Student: The target is the global nitrogen transcriptional regulator from Polysiphonioideae.

Target sequence: MNWITFFTMNCIPYQVYKLNQDDEMILLNKKIQDENIFIILSGAVILIRIFYNKEAIPVAILSNNNIIENQKINTAYYKIIALKTTYIITLNKRFLYREYTKKISLLRYYRITIEKYEETILILNQKNLEKRIIMLILSIFLSFGKINEYKIILSFNITQQIVSLMTSTSMNTVNKIMNKITYVNKRSNYSKHINNITIKNLKLM

Starting binder: GYKFEDDDGLNVDIEDDGNAVVFELRDRFIVYWVVYGVVIRRVYPKDEEDDQDDFLRRLADDEGYVIYRYRV

Folding the sequences together gives this model.
């Protein structure tokens, strides 16, 4: 879907944001922001709900054509964290209520977004912490990995911070488990991150 | 305004007509910007000898959050 072309041709006002890796977009509960939707044009983000007591609940990992709507929850707000360079288009929902068949195509993109929410739910329901972390890592490689010879390669790094956030698991536990998993990446003694996996080692996970 | 406490315990408070707030930490600067009603956070690594004035000069040259806007 070419969102820029589509909205421009239909005279729908929008903005496009560029997020660098690790940039955050924070959607506070303001009246004007509540009517906006956010669509990922390209890249990859983590969607997290932050409560006023600073508890964080992972919601999903989102990418191309996933839609984010700000929810009006008085005790919480959304945080979007870019895993890599990410472009996000925003527009006011009011302009989508015009007559014509455009409403149907948005339903498809909401559906694929719900699938991402479900993936996160499945991971969080794995009670074994090592399996939970492995499920997350495999989910990321399945969604974003590219095959190159005998490896699956990501265009971004899976850091311990990302794993801790998305599995609701302490940094100490994540460190121990990821050190067991990352022996393929041991050439970088200064980095505790994952950006590729040898296909042969996939069976050991 | 735009008011919240971030993950590091910093109190972010940007007025409705405000643009940004900068926090200087030991090893980094954290900038919160309001861009068309959305708060964007970017972290800048701190060189060992950086001070706030040097950083603010570099920050003034960085406009990288919004690359396109269409209005009717």
């Amino acid at each position: 879907m070419n969102w820029i072309t589509f909205f421009t041709m239909n005279c729908i006002p929008y903005q496009v944001y560029k997020l660098n890796q690790d940039d955050e977009m924070i959607l506070l509960n303001k009246k004007i922001q509540d009517e906006n939707i956010f669509i990922i044009l390209s890249g990859a983000v983590i969607l997290i709900r932050i409560f006023y007591n600073k508890e964080a609940i992972p919601v999903a990992i989102l990418s191309n054509n996933n839609i984010i709507e700000n929810q009006k929850i008085n005790t919480a707000y959304y945080k979007i964290i870019a895993l890599k360079t990410t472009y996000i288009i925003t527009l006011n929902k009011r302009f989508l209520y015009r007559e014509y068949t455009k409403k149907i195509s948005l339903l498809r993109y909401y559906r694929i977004t719900i699938e991402k929410y479900e993936e996160t739910i499945l991971i969080l329901n794995q009670k074994n912490l090592e399996k939970r972390i492995i499920m997350l890592i495999l989910s990321i490689f399945l969604s974003f990995g590219k095959i190159n010879e005998y490896k699956i390669i990501l265009s971004f790094n899976i850091t311990q911070q990302i794993v801790s956030l998305m599995t609701s698991t302490s940094m100490n536990t994540v460190n121990k488990i990821m050190n067991k998993i990352t022996y393929v990446n041991k050439r970088s003694n200064y980095s505790k991150h994952i950006n590729n996996i040898t296909i042969k080692n996939l069976k050991l996970m | 305004g735009y008011k919240f406490e971030d993950d590091d315990g910093l109190n972010v408070d940007i007025e409705d007509d405000g643009n940004a707030v900068v926090f200087e930490l030991r090893d980094r600067f954290i900038v919160y910007w309001v861009v068309y009603g959305v708060v964007i956070r970017r972290v800048y690594p701190k060189d060992e000898e950086d001070d706030q004035d040097d950083f603010l000069r570099r920050l003034a040259d960085d406009e990288g959050y919004v690359i396109y806007r269409y209005r009717v």

Tutor: Every structure and binding outcome here is computed rather than measured.

Student: The first trial is K3S+V35K. In the binder's strands, Lys3 grazes target Leu28, while Val35 packs against target Tyr17 and makes a backbone hydrogen bond to it. Is the pair predicted to disrupt association?

Tutor: No, predicted association is essentially unaffected, and the starting design remains the parent. Ser3 has no steady contact, and Lys35 keeps only the hydrogen bond. Binder Tyr36 picks up contacts with Tyr17, perhaps offsetting losses around binder positions 65 to 67.

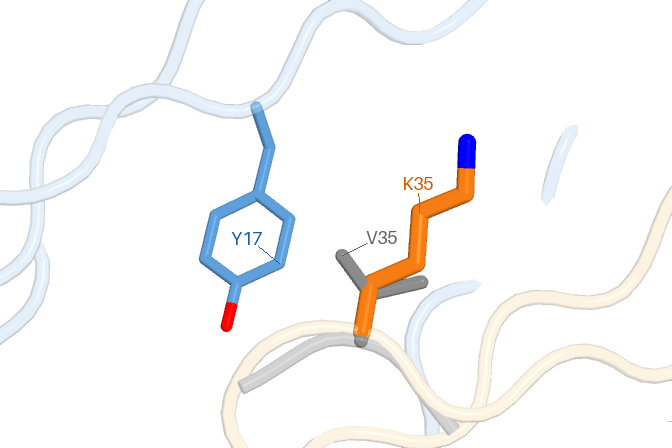
V35K beside target Tyr17, with the old side chain gray, the new one orange and target residues blue. These views use one predicted model apiece and draw its polar contacts as dashes; the discussion ignores those that don't recur across predictions.

Student: In V35Y+R41K, Val35 changes again, along with Arg41 in the binder's fifth strand, which meets target Glu24 through packing, a backbone hydrogen bond and a salt bridge. True or false: modelled binding changes very little.

Tutor: True, so the parent stays. Tyr35 retains the hydrogen bond to Tyr17 without the packing. Lys41 preserves all three links to Glu24, presumably helped by remaining positive, though it lies near the like charge of target Lys79.

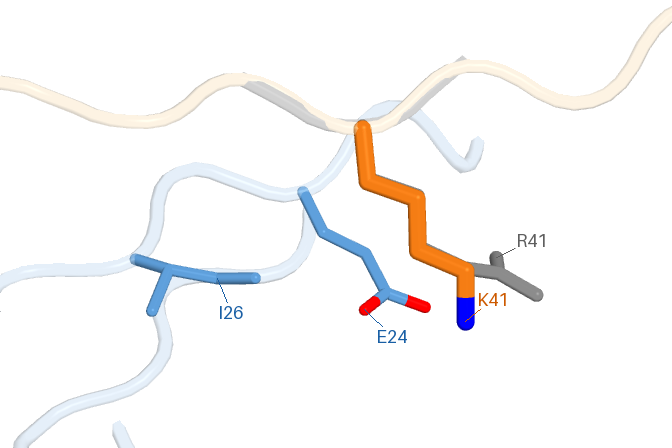
R41K with target Glu24 and Ile26.

Student: Next is D6F+Y70D. Asp6, in the first strand, makes a backbone hydrogen bond to target Lys54. Tyr70, in the sixth, packs against target Thr8, Cys11, Ile12 and Tyr14, pairing backbones with the last. Is the modelled association less stable?

Tutor: Yes, far less, and both edits are dropped. Phe6 only brushes Lys54. Asp70 keeps the backbone pairing but packs only against target Pro13. A small charged group probably suits that largely nonpolar patch poorly, but either edit could be responsible.

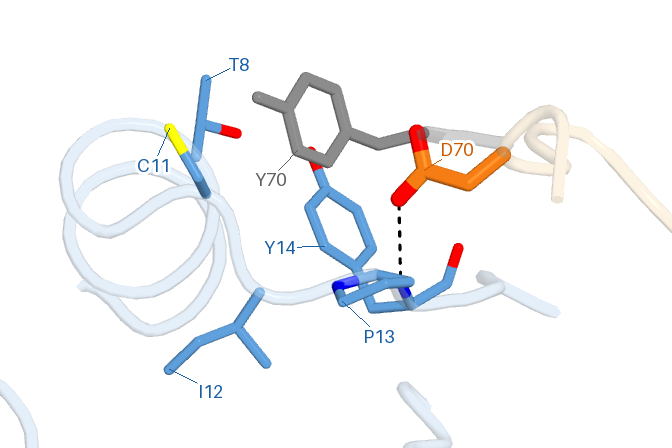
Y70D with target Thr8, Cys11, Ile12, Pro13 and Tyr14.

Student: Take D7F+I67R. Loop residue Asp7 forms a salt bridge with target Lys79. Ile67, in the sixth strand, pairs backbones with target Val16 and packs against it, Lys18 and Tyr87. Do these edits disrupt the predicted association?

Tutor: No, it is much the same, and neither is kept. Phe7 trades the salt bridge for packing on target Ile50 and Lys54, while Arg67 has no steady contact. The new packing may compensate, or the lost contacts may matter little.

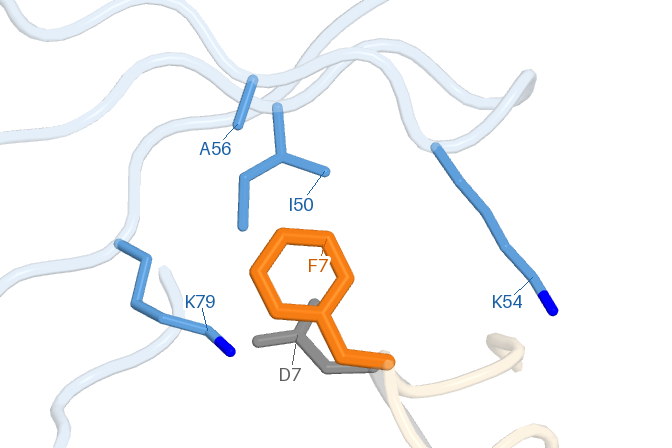
D7F with target Ile50, Lys54, Ala56 and Lys79.

Student: V38S+R41Y alters the fifth strand, where Val38 nestles against target Tyr17, Met25, Leu27 and Phe38, and Arg41 holds target Glu24. True or false: predicted binding hardly changes.

Tutor: False; predicted binding deteriorates sharply, and the parent stays. The variant has no reliable placement on the target. Serine would put a hydroxyl in a hydrophobic cluster, and tyrosine cannot form the salt bridge, so either could be at fault.

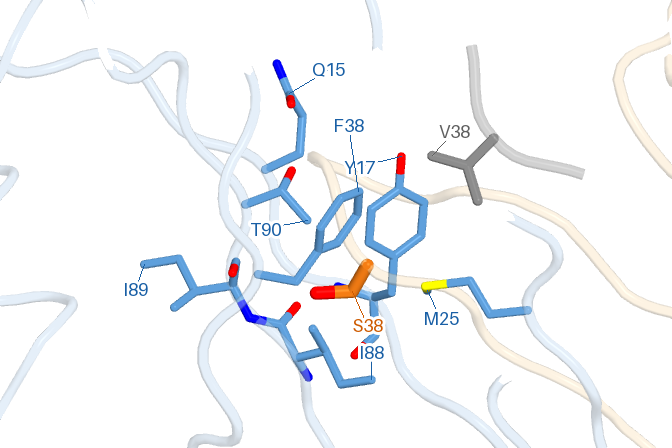
V38S laid onto the parent's pose, with target residues including Tyr17, Met25 and Phe38.

Student: Does R41K alone, at that same contact with target Glu24, make the computed association less stable?

Tutor: No, computed stability is about the same, so Arg41 stays. Lys41 again keeps the packing, backbone bond and salt bridge, with target Lys79 close by. Either long, positive side chain appears to serve.

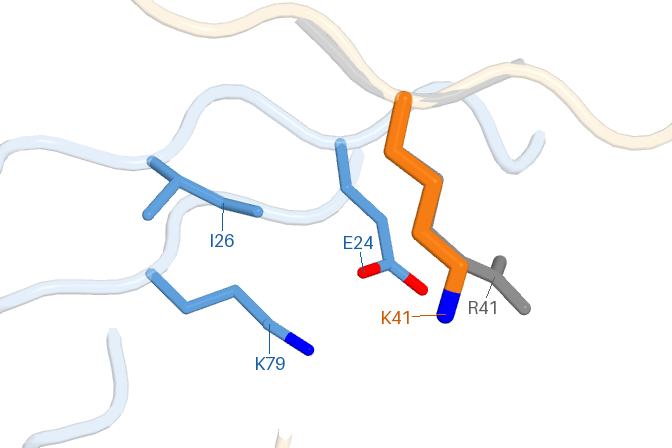
R41K with target Glu24, Ile26 and Lys79.

Student: In G1S+D6N, Gly1 at the binder's tip makes a backbone hydrogen bond to target Lys30, and Asp6 makes one to target Lys54. Is association predicted to be disrupted?

Tutor: No, predicted association is promoted, and this becomes the parent. Ser1 and Asn6 keep those bonds, while binder Ile40, Tyr65 and Val66 each lose a contact. The contacts don't explain the gain, and neither edit can be credited alone.

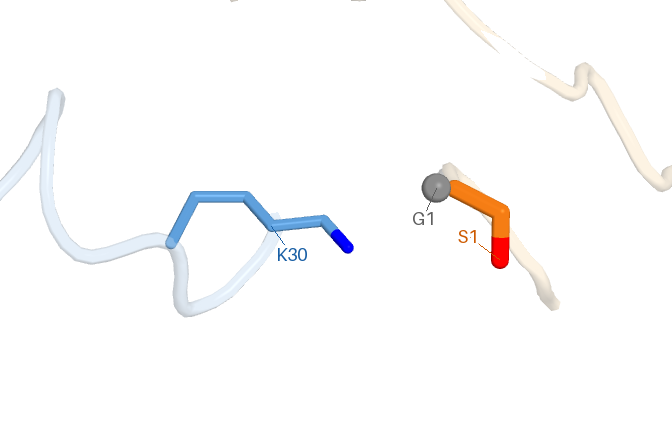
G1S beside target Lys30.

Student: Y36N changes a residue in the loop before the fifth strand, where Tyr36 rests against target Gln15. True or false: modelled binding stays close to the parent's.

Tutor: False; modelled binding improves, and Asn36 joins Ser1 and Asn6 in the new parent. It still packs against Gln15 and adds a hydrogen bond to it. Two amides make natural partners, which probably outweighs binder Ile40 losing touch with target Met25.

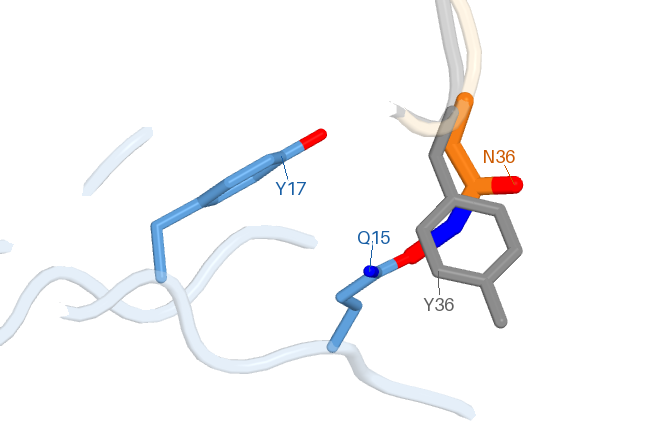
Y36N with target Gln15 and Tyr17.

Student: Val39, in the fifth strand, pairs backbones with target Ile26 and packs against it. Does V39W make the predicted association less stable?

Tutor: Yes, much less, and it is discarded. Trp39 keeps both links and reaches target Leu28, but binder Tyr2 loses Leu28 and binder Tyr32 loses Ile26. The bulky ring seems to crowd out neighbors that already cover this surface.

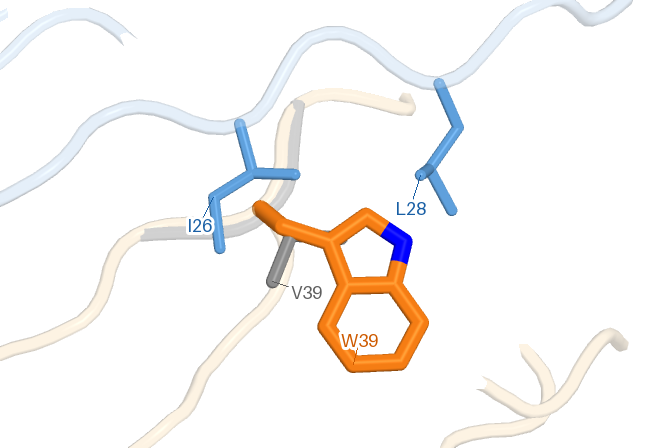
V39W with target Ile26 and Leu28.

Student: Next door, Ile40 packs against target Tyr17. Does I40V disrupt the modelled association?

Tutor: No, it is largely unaffected, and the parent stays. The shorter Val40 leaves Tyr17 and only skims target Leu19 and Glu24, suggesting that this bit of packing contributes little.

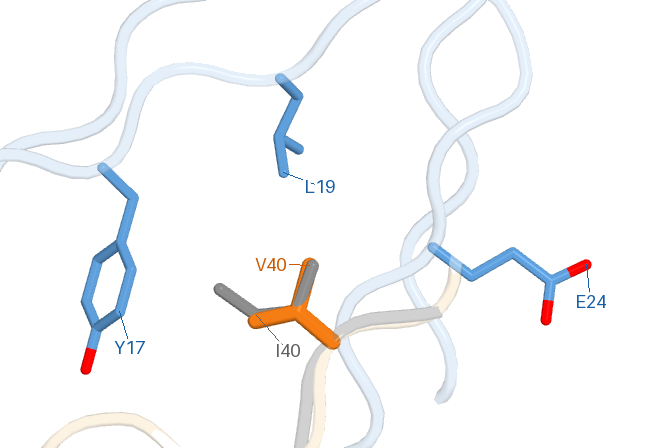
I40V with target Tyr17, Leu19 and Glu24.

Student: Now V35K comes alone, replacing the fourth-strand valine that packs and hydrogen-bonds with target Tyr17. True or false: predicted binding changes very little.

Tutor: True, and it is not carried forward. Lys35 holds both contacts and adds a hydrogen bond to the backbone of target Val16. An extra bond need not help, perhaps because fixing a flexible lysine in place has a cost.

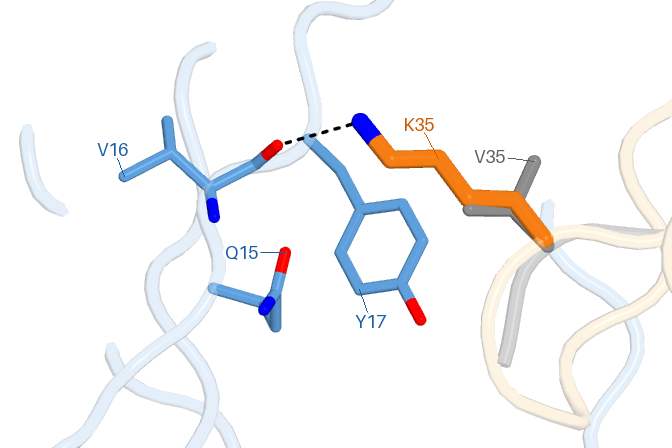
V35K with target Gln15, Val16 and Tyr17.

Student: K3G+R41K replaces Lys3, at the fringe of target Leu28, and Arg41, the partner of target Glu24. Is the computed association less stable?

Tutor: No, it is about as stable, leaving the parent in place. Gly3 still just skirts Leu28, and Lys41 keeps all three links to Glu24. The side chain at position 3 appears dispensable.

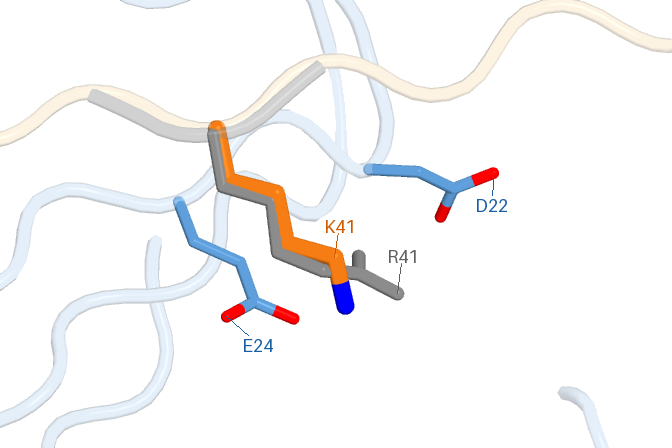
R41K with target Asp22 and Glu24.

Student: In N36E+V39L, Asn36 packs and hydrogen-bonds with target Gln15, while Val39 lies against target Ile26. Are these edits predicted to disrupt association?

Tutor: Yes, predicted association is severely disrupted, and both are dropped. No dependable bound arrangement emerges. Glutamate may fit Gln15 less well, and leucine is longer than valine and less inclined to form strands, but their effects can't be separated.

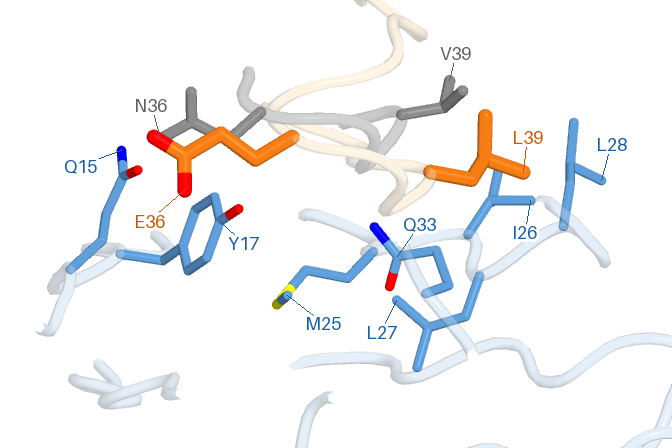
V39L and N36E laid onto the parent's pose, with target residues including Gln15, Ile26 and Leu28.

Student: V35S+I40F changes two strand residues that both pack against target Tyr17. True or false: modelled binding barely moves.

Tutor: True, so the parent is retained. Ser35 hardly reaches Tyr17, whereas Phe40 spreads across target Tyr17, Leu19 and Met25. Binder Asn36 gains a hydrogen bond to Tyr17, but Tyr32, Asn36 and Val38 each lose some packing. Gains and losses may cancel.

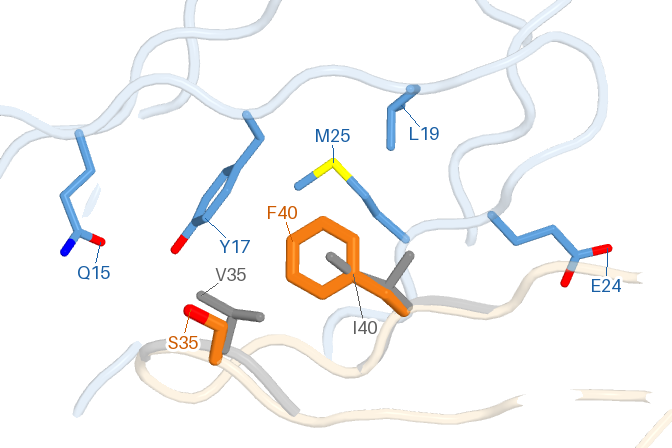
I40F and V35S with target Gln15, Tyr17, Leu19, Glu24 and Met25.

Student: With Y2F+I40L, the old first-strand Tyr2 packs against target Leu28 and Lys30, and Ile40 against target Tyr17. Does the predicted association become less stable?

Tutor: Yes, it does, and neither edit is kept. Phe2 touches the same residues, and Leu40 keeps Tyr17 while adding target Met25, so the contacts offer no explanation. The missing hydroxyl or leucine's different branching could matter.

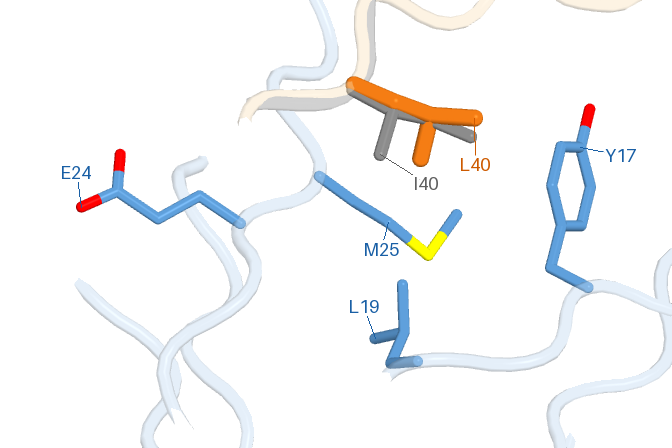
I40L with target Tyr17, Leu19, Glu24 and Met25.

Student: R41L puts leucine where arginine packs, pairs backbones and forms a salt bridge with target Glu24. Does it disrupt the computed association?

Tutor: Yes, drastically, and Arg41 stays. The binder no longer settles into a credible position. Since lysine is tolerated here, the likely cause is losing the positive charge facing Glu24.

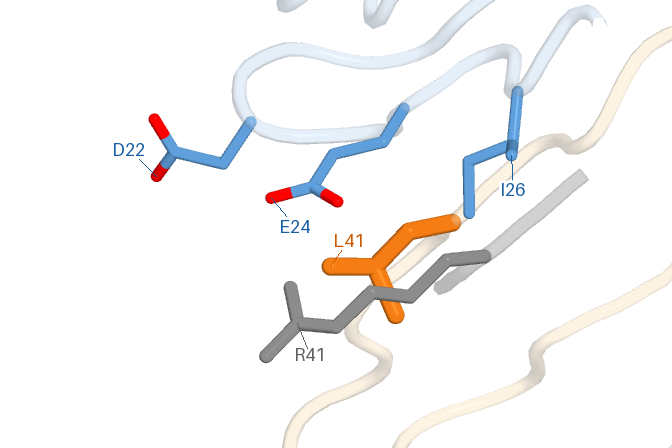
R41L laid onto the parent's pose, with target Asp22, Glu24 and Ile26.

Student: R41I places a strand-favoring isoleucine opposite the same target Glu24. True or false: predicted binding is little changed.

Tutor: False; predicted binding deteriorates greatly, and the edit is dropped. Ile41 keeps the backbone bond and packs against target Glu24 and Ile26, but the salt bridge is gone. The binder shifts, with its Phe4 losing target Leu28 and its Tyr32 and Val39 losing packing on Ile26. The charge pair may help hold the strand in position.

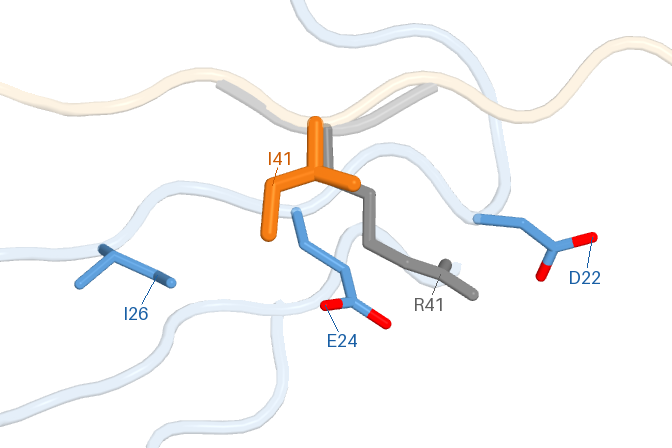
R41I with target Asp22, Glu24 and Ile26.

Student: V39Y replaces the valine that packs and pairs backbones with target Ile26. Is the modelled association less stable?

Tutor: Yes, far less, so the parent stands. Tyr39 keeps both links and extends to target Leu28, but binder Tyr32 loses Ile26, and binder Ile40 moves from target Tyr17 to Leu19 and Met25. As with tryptophan, a large ring probably disturbs the surrounding fit.

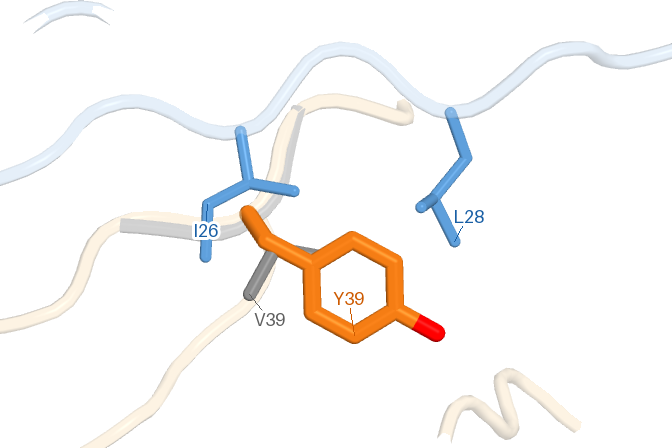
V39Y with target Ile26 and Leu28.

Student: Which design is best overall?

Tutor: The one carrying G1S+D6N+Y36N. It is predicted to bind far better than the starting design, and its interface is modelled with confidence.

Final binder: SYKFENDDGLNVDIEDDGNAVVFELRDRFIVYWVVNGVVIRRVYPKDEEDDQDDFLRRLADDEGYVIYRYRV

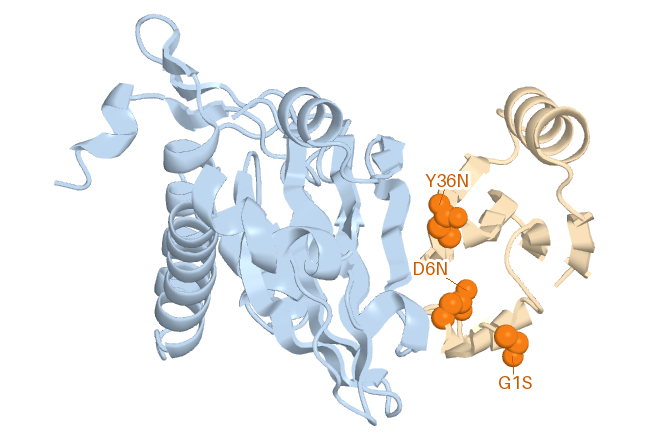
The final complex, with the target pale blue, the binder pale orange and side chains that differ from the start as orange spheres.

Student: What does this target want from a binder?

Tutor: The predictions favor a strand, binder positions 38 to 42, whose backbone pairs with target Glu24 and Ile26. Hydrophobic Val38 sits against target Tyr17, Met25, Leu27 and Phe38, though it is never varied alone. Position 39 favors compact valine, and position 41 a long positive side chain, arginine or lysine, facing Glu24. Binder Arg42 adds a salt bridge to target Asp23.

Around that strand, the binder's aromatic Tyr2, Phe4 and Tyr32 cover target Ile26 and Leu28, and its Glu5 and Asp7 meet target Lys54 and Lys79. At position 36, the predictions prefer asparagine to tyrosine beside target Gln15. Ser1 and Asn6 are favored as a pair, for unclear reasons. Positions 3 and 35 are permissive, and 40 accepts valine or, alongside Ser35, phenylalanine.

The predictions argue against large aromatics at 39 and nonpolar replacements at 41, even where these add packing. They also disfavor D6F+Y70D, V38S+R41Y, N36E+V39L and Y2F+I40L, without showing which edit in each pair carries the cost.